The target is an HTH luxR-type domain-containing protein from Actinomycetes.

Target sequence: MTALRQGGPDGAQALLTARQTEVVRLAALGLTAKETARRLGISKNTVDEHLSEARRRVGATTKSHLVGWAVASGIVPG

Starting antibody Fv, numbered sequentially along each chain: VH: QITLKESGPTLVKPTQTLTLTCTFSGFSLSTPGTDVSWIRQPPGKALEWLASIDRLDFKVYNPSLKSRLTVTKDTSKNQVVLTMTNMDPVDTATYYCARGTGRGFDYWGQGTLVTVSS VL: DIQMTQSPSSLSTSVGDRVTITCRASQEISKNLAWYQQKPGKAPKLLIYDATSLQSGVASRFSGSGSGTDFTFTISSLQPEDVATYFCQQDVSVPLTFGQGTKLEIK

The predicted pose of the binder on its target:
């Protein structure tokens, strides 16, 4: 499943929830799931669920693919 | 080889501030996924996690103690420093620093016993 | 906070026996559980991470199983050097919390 883009972060953010976007941004900065969980004050299980659902929504098969999509989409400053 | 060592006073009086330094070698905090934590163990009791600091200077504290704790680092010296204010006899414990990698705490210092008494 | 409860609190058994220690989390933690060994006057030593994965350099007689809230630590054949206290620890949410420990002795 390939995400539709409108040529900027607004279109890409519409595909992800606010929490999913926040988790993906931290992943793109190189944080592990446990580091992300600690920063957000949530469990690692919840972070993993957000990453899994984010991958599904954008059609990414791996975390690296999801991060690459986020950078290319402008969701992550760069 | 990876080592960590705690240093600081072993005896403090009630109300004083404790400052402990963790000096480590064989790894760098600049490595992704790596953090250093402070963990204490009162005599005969369970381990209690106090604080962590990671490569991006993000600090996490045990909420029950957050108002009393500060953790800082000096990456160039391979040091992490814990400061704990308003010490009380119930804070008597062995204090450890330990490396975390997301796979538990795989390396620990030998620990330092801090006794809080008049 | 996620409470970690171990059973039994102490255990006395013979060299060569199979040892089983359990750990229960008060909330779902998936496989985010570690097991440690601590000998008197020493720091804990990591044995098992992610509930089932053996840490490098740890003897194969040690194993872990479980997921969710119920976890088991096993020593397949107790050796004299295994006399220690054993702790579980959750690594899923802050504050990170440890079990109260199980003291293992030899008869």
């Amino acid at each position: 499943m390939t995400a539709l883009r409108q040529g900027g972060p607004d279109g890409a953010q519409a595909l992800l929830t606010a929490r999913q976007t926040e988790v993906v941004r931290l992943a793109a900065l190189g944080l592990t799931a446990k580091e992300t969980a600690r920063r957000l004050g949530i469990s690692k299980n919840t972070v993993d669920e957000h990453l899994s659902e984010a991958r599904r929504r954008v059609g990414a098969t791996t975390k690296s693919h999801l991060v690459g999509w986020a950078v290319a989409s402008g969701i992550v400053p760069g | 080889q990876i080592t960590l060592k705690e240093s600081g006073p072993t005896l403090v009086k009630p109300t004083q501030t404790l400052t402990l330094t963790c000096t480590f070698s064989g790894f760098s905090l600049s490595t992704p996924g790596t953090d250093v934590s402070w963990i204490r163990q009162p005599p005969g009791k369970a381990l209690e996690w106090l604080a962590s600091i990671d490569r991006l200077d993000f600090k996490v504290y045990n909420p029950s103690l957050k108002s009393r704790l500060t953790v800082t680092k000096d990456t160039s010296k391979n040091q992490v420093v814990l400061t704990m204010t308003n010490m009380d006899p119930v804070d008597t414990a062995t204090y450890y620093c330990a490396r975390g990698t997301g796979r538990g705490f795989d390396y620990w210092g030998q620990g330092t016993l801090v006794t809080v008494s008049s | 906070d996620i409470q970690m409860t171990q059973s039994p609190s102490s255990l006395s058994t013979s060299v060569g026996d199979r040892v089983t220690i359990t750990c229960r989390a008060s909330q779902e933690i998936s496989k985010n559980l570690a097991w440690y060994q601590q000998k008197p006057g020493k720091a804990p030593k990591l044995l098992i991470y992610d509930a089932t994965s053996l840490q490098s350099g740890v003897a194969s007689r040690f194993s872990g199983s479980g997921s969710g809230t119920d976890f088991t630590f096993t020593i397949s054949s107790l050796q004299p050097e295994d006399v220690a206290t054993y702790f579980c620890q959750q690594d899923v949410s802050v504050p990170l919390t440890f079990g109260q420990g199980t003291k293992l002795e030899i008869k």

All structures and outcomes described here are model predictions, and none comes from an experiment.

The first candidate carries VL V92A, and predicted binding is unchanged from the starting design, which serves as the reference. In CDR-L3, Val92 forms a main-chain hydrogen bond with the backbone of target Lys44 and rests against target Lys44 and Asn45. Alanine gives up the packing but keeps the hydrogen bond, which does not require a particular side chain. The valine methyl groups therefore seem to add little against these polar neighbours. The edit is not kept.

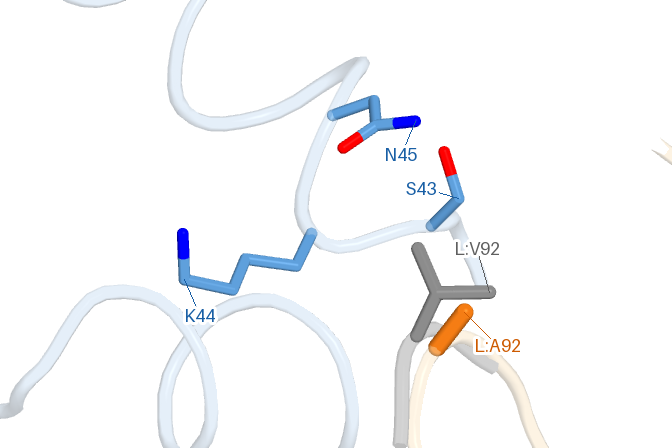
VL V92A beside target Ser43, Lys44 and Asn45, with the old side chain in gray, the new one in orange and target residues in blue. Dashes in these pictures mark polar contacts in a single prediction; only those that persist from model to model count as bonds in the text.

The edit VH F58D is predicted to be deleterious. Phe58, in CDR-H2, lies against target Arg38 and Arg39, where an aromatic ring offers a broad surface to flat guanidinium groups and their aliphatic stems. Aspartate might seem a natural partner for arginine, but this candidate yields no reliable bound arrangement, so its contacts cannot be read. The ring probably supplies a fit that a short carboxylate cannot replace, and Phe58 stays.

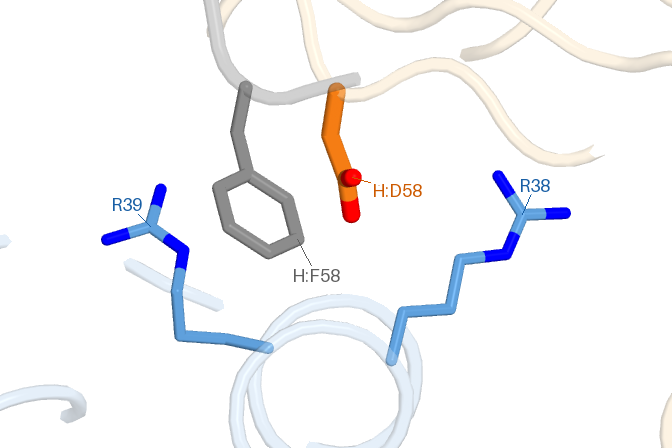
VH F58D with target Arg38 and Arg39.

With VH G102E, in CDR-H3, predicted binding is improved. Gly102 uses its backbone to hydrogen-bond to target Lys34, whereas glutamate settles against target Thr32. Target Lys34 also changes partners, leaving VL Asp91 for a salt bridge with VH Asp35 and a hydrogen bond with the backbone of VH Gly33. Nearby, VH Arg55 gains a salt bridge to target Glu35. The new glutamate forms no ion pair itself, so the benefit may come from added surface contact and the rearranged polar network. This candidate becomes the reference.

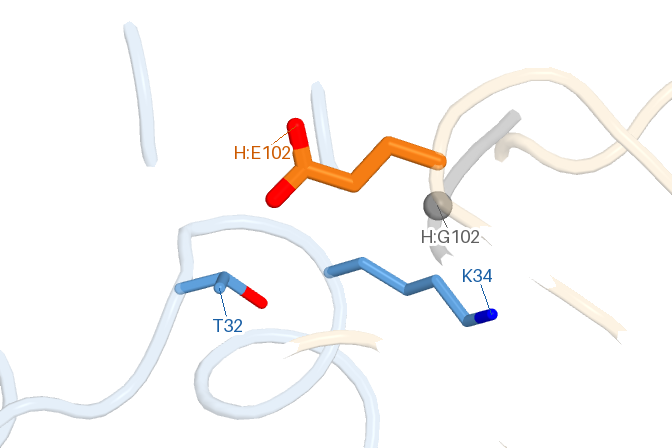
VH G102E with target Thr32 and Lys34.

Placing an acid in CDR-H1 through VH G33D is expected to hurt. The backbone of Gly33 hydrogen-bonds to target Lys34 and Glu35. Aspartate loses those bonds and leans on target Thr32, while VH Glu102 loses its own contact with that threonine. A carboxylate may be poorly accommodated so near target Glu35 and VH Glu102, although the contacts do not establish this. The reference keeps glycine.

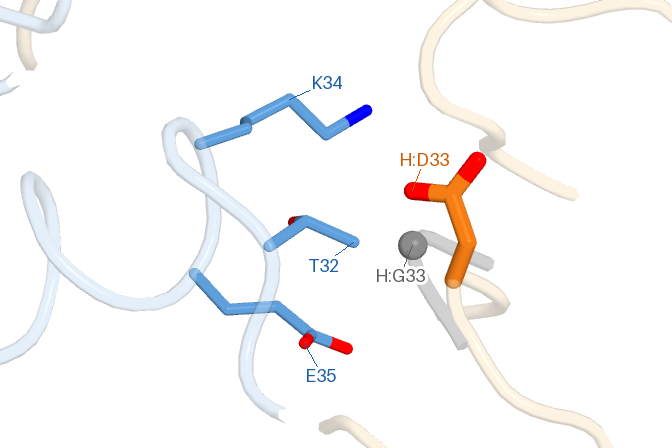
VH G33D with target Thr32, Lys34 and Glu35.

An uncharged edit at the same position, VH G33Q, is expected to reduce affinity. Glutamine meets target Thr32 and retains the backbone bond to target Glu35, but not that to Lys34. This target lysine leaves VH Asp35, returns to VL Asp91 and bonds to the backbone of VH Glu102. Further away, VH Val60 parts from target Arg38, and VL Asn32 loses a hydrogen bond to target Lys44. Negative charge alone thus cannot explain both results at this position, and here the wider rearrangement may matter. The edit is set aside.

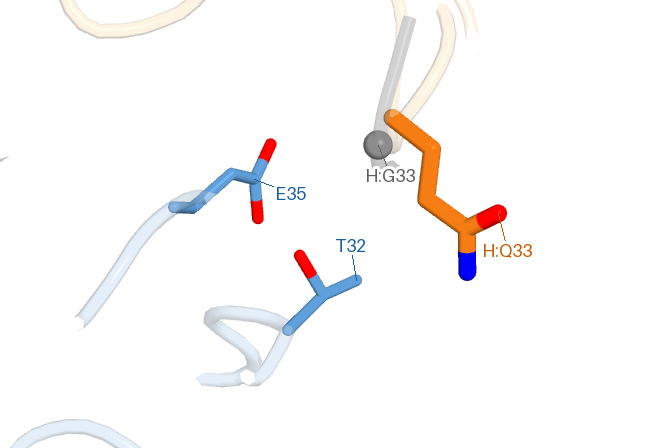
VH G33Q with target Thr32 and Glu35.

In CDR-H2, VH S52E is expected to enhance affinity. Serine only grazes target Arg38, while the longer glutamate lies along it and forms a salt bridge. VL Val94 also closes against this arginine. In exchange, VH Asp35 loses its bridge to target Arg38, VH Gly33 its bond to target Lys34, and VH Glu102 its packing with target Thr32. A side chain with both the reach and the charge to engage the arginine appears to outweigh these losses. The edit joins VH G102E in the new reference.

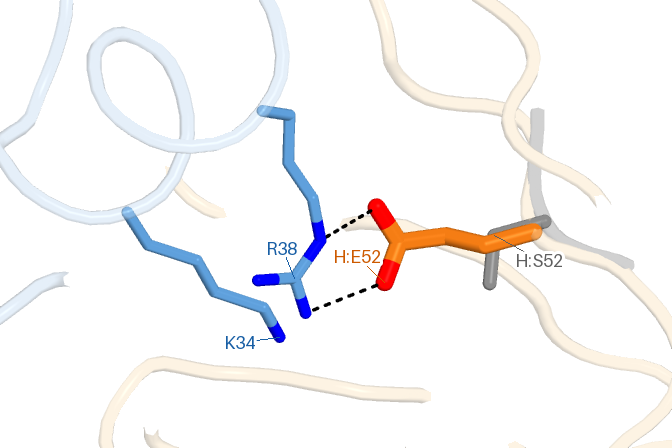
VH S52E with target Lys34 and Arg38.

The CDR-L3 edit VL S93H is predicted to be neutral. Serine sits against target Ser43, which the bulkier histidine only brushes. VL Asn32 and VL Val92 lose their hydrogen bonds to target Lys44, and the valine also draws away from target Asn45. The contacts do not explain why this loosening has no evident cost. Ser93 remains in the reference.

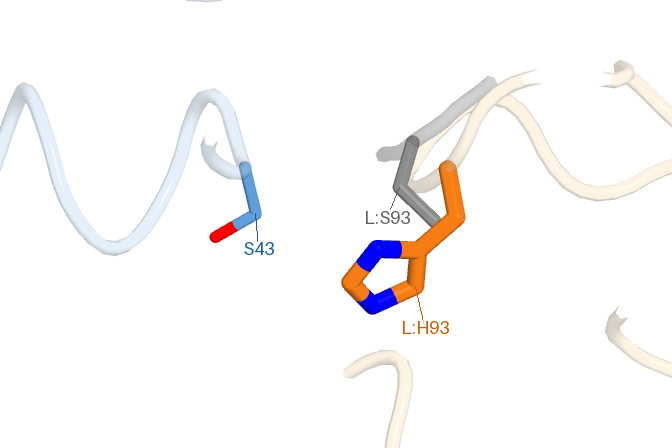
VL S93H with target Ser43.

Predicted binding is unchanged by VL L96Q, further along CDR-L3. Leucine makes only glancing contact with target Arg38, and glutamine is similarly peripheral to target Lys34 and Arg38. Target Lys34 gains a salbridge-forming partner in VH Glu52 while losing a hydrogen bond to the backbone of VH Thr101. These changes may offset each other, and the amide finds no firm partner of its own. Leucine is retained.

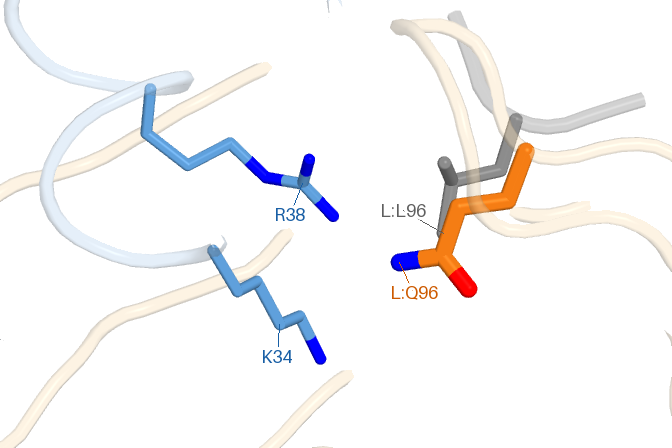
VL L96Q with target Lys34 and Arg38.

The candidate with VL V94E is expected neither to help nor to hurt. This CDR-L3 position trades nonpolar contact with target Arg38 for a salt bridge to it. Meanwhile, VL Asn32 loses hydrogen bonds to target Lys44 and Asn45, and VL Val92 loses its backbone bond to that lysine. Because the arginine already pairs with VH Glu52, another acid may bring only enough to cover those losses. The reference stands.

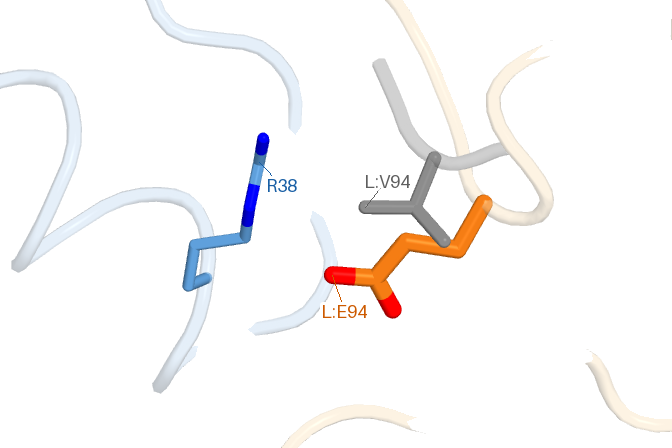
VL V94E with target Arg38.

VL V92N is predicted to be beneficial. Asparagine preserves the main-chain bond to target Lys44 and replaces valine's packing against target Asn45 with a hydrogen bond to that residue's backbone. VL Ser30 now contacts target Asn45, and VH Gly33 regains its bond to target Lys34. Lost are the hydrogen bonds from VH Thr101 to target Lys34 and from VL Asn32 to target Asn45, along with the bridge from VL Asp91 to target Arg38. Taken with the neutral alanine edit, this suggests that the site rewards a well-placed polar group more than nonpolar bulk. The candidate becomes the reference.

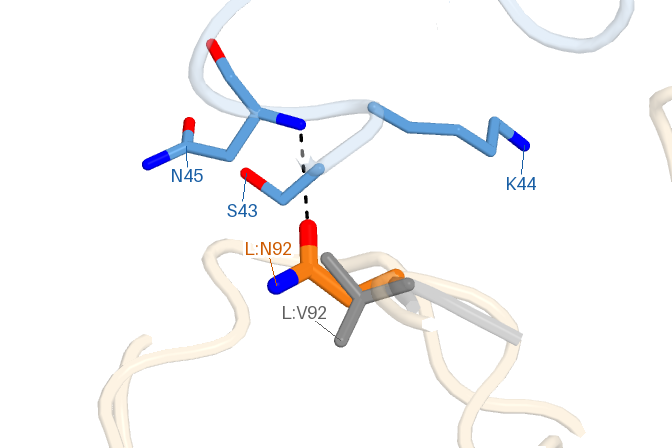
VL V92N with target Ser43, Lys44 and Asn45.

At the adjacent position, VL S93Q leaves predicted binding unchanged. In the current reference, Ser93 is only in faint contact with target Ser43. Glutamine fits more closely against it but adds no hydrogen bond, and the extra contact may be too modest to repay the ordering of a flexible side chain. The edit is not carried forward.

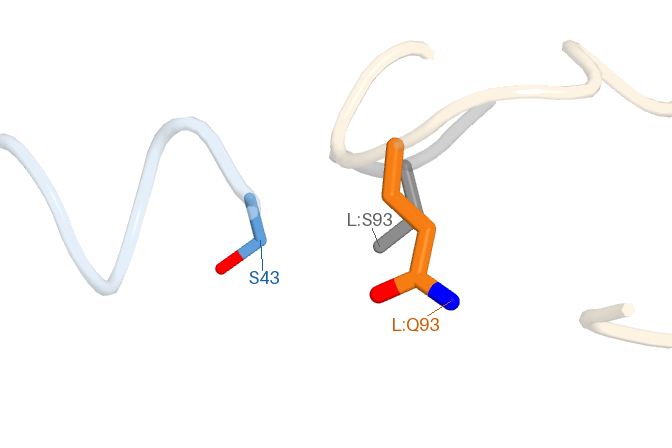
VL S93Q with target Ser43.

In CDR-H1, VH P32A is predicted to be neutral. Proline and alanine both skim target Gly30, Thr32 and Glu35, and no contacts change elsewhere. Proline restricts the backbone, but the loop apparently does not depend on that restraint to present itself to the target. The reference keeps Pro32.

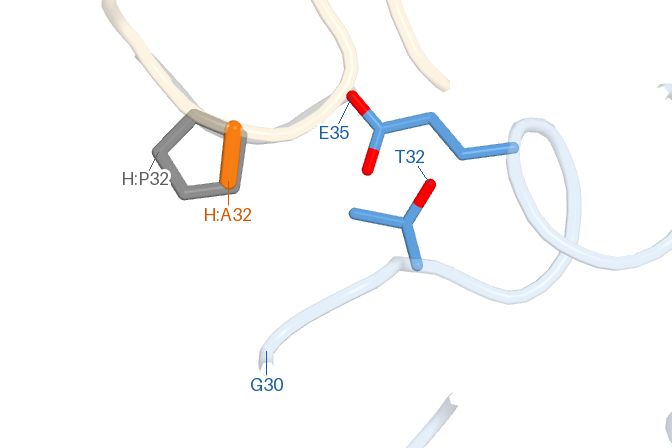
VH P32A with target Gly30, Thr32 and Glu35.

No change in affinity is expected from VL S93Y. Where serine just reaches target Ser43, tyrosine lies against target Ile42 and Ser43 and hydrogen-bonds to the backbone of target Gly41. These added contacts bring no clear predicted gain, for reasons they do not themselves reveal. With histidine, glutamine and tyrosine all neutral, the position appears permissive, and serine stays.

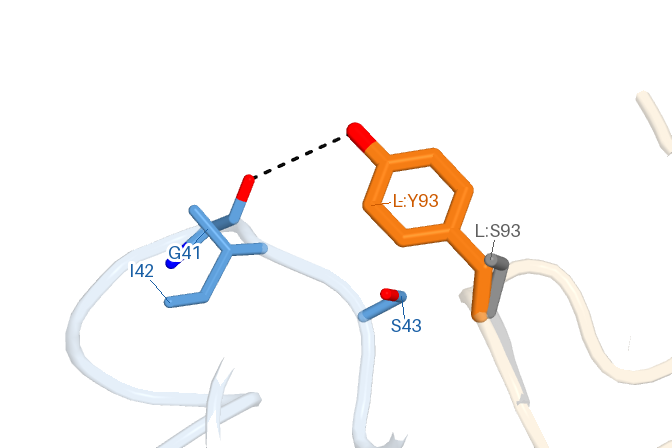
VL S93Y with target Gly41, Ile42 and Ser43.

A basic residue in CDR-H1, introduced by VH G33K, is predicted to be neutral. Lysine rests against target Thr32 and gives up glycine's backbone bonds to target Lys34 and Glu35, while the backbone of VH Thr101 picks up a bond to target Lys34. Neither added bulk nor loss of the glycine bonds is therefore always costly. Lysine may suit the nearby acids better than aspartate or glutamine does, but the reference has also changed since those candidates. Gly33 is retained.

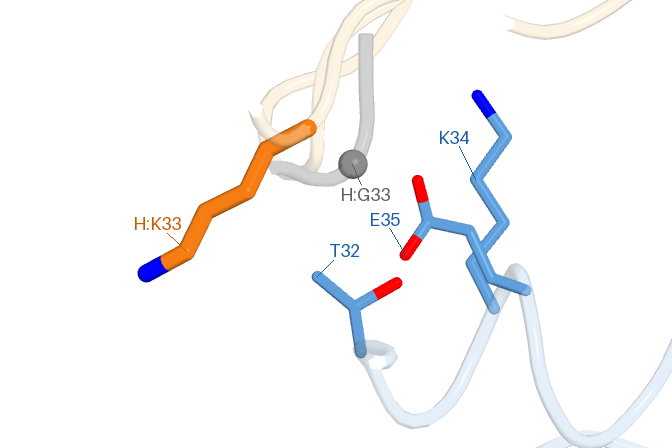
VH G33K with target Thr32, Lys34 and Glu35.

Removing a CDR-H2 side chain with VH R55G leaves predicted binding unchanged. Arg55 hydrogen-bonds to the backbone of target Gly30 and pairs with target Glu35, whereas glycine has no persistent contact. VH Pro32 moves against target Gly30, and VH Gly33 loses its bond to target Lys34. The arginine's interactions may do little more than repay the cost of taking its charge out of water. The edit is not adopted.

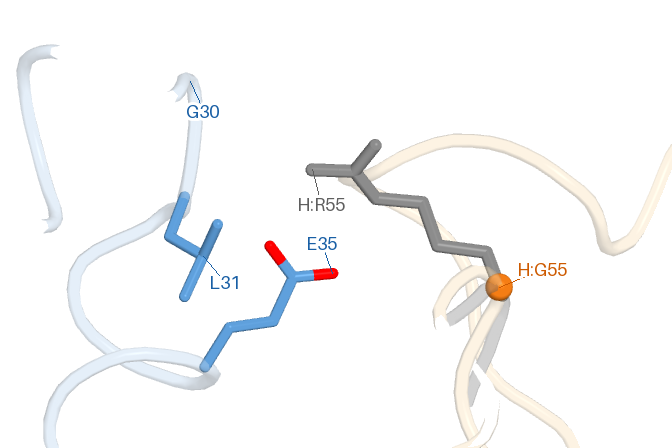
VH R55G with target Gly30, Leu31 and Glu35.

VL L96I is expected to have no appreciable effect on affinity. Both isomers sit at the fringe of target Arg38, so moving the branch point changes little locally. VL Asp91 regains a salt bridge to that arginine without evident benefit, perhaps because VH Glu52 already supplies a countercharge. Leu96 stays.

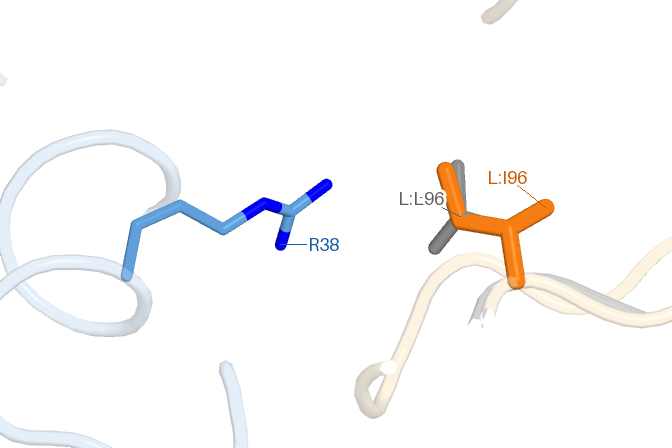
VL L96I with target Arg38.

The best design overall carries VH G102E + VH S52E + VL V92N. Its predicted binding is greatly improved over the start, and its interface is modelled with confidence.

Final sequence: VH: QITLKESGPTLVKPTQTLTLTCTFSGFSLSTPGTDVSWIRQPPGKALEWLAEIDRLDFKVYNPSLKSRLTVTKDTSKNQVVLTMTNMDPVDTATYYCARGTERGFDYWGQGTLVTVSS VL: DIQMTQSPSSLSTSVGDRVTITCRASQEISKNLAWYQQKPGKAPKLLIYDATSLQSGVASRFSGSGSGTDFTFTISSLQPEDVATYFCQQDNSVPLTFGQGTKLEIK

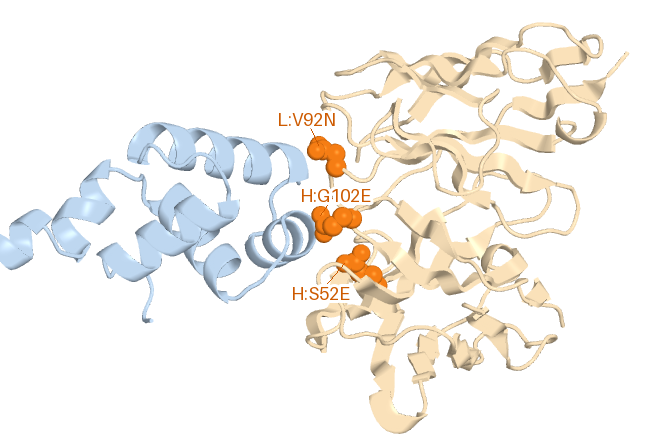
The final complex, with the target in pale blue, the binder in pale orange and the side chains that differ from the start as orange spheres.

The predictions favor a binder that meets the target's basic helical residues with well-placed acids and supporting packing. Target Arg38 takes a glutamate at VH 52 and is flanked by VH Phe58, VH Val60 and VL Val94, with the aromatic ring also covering target Arg39. A glutamate at VH 102 is favored as well, and in the final complex it hydrogen-bonds to target Thr32 and lies against target Thr32 and Lys34. VH Asp35, VH Asp54 and VL Asp91 pair with target Lys34, Arg39 and Lys44, respectively, although no edit tests them and Asp54 also sits near the like charge of target Glu35. At VL 92, the preferred residue is asparagine, which engages the backbone of target Lys44 and Asn45.

The predictions argue against exchanging the ring at VH 58 for aspartate, and against aspartate or glutamine at VH 33, where glycine serves and lysine is tolerated. They are indifferent to the edits tried at VH 32, VH 55, VL 93 and VL 96, and give no reason to place a further acid at VL 94 once target Arg38 has its glutamate partner.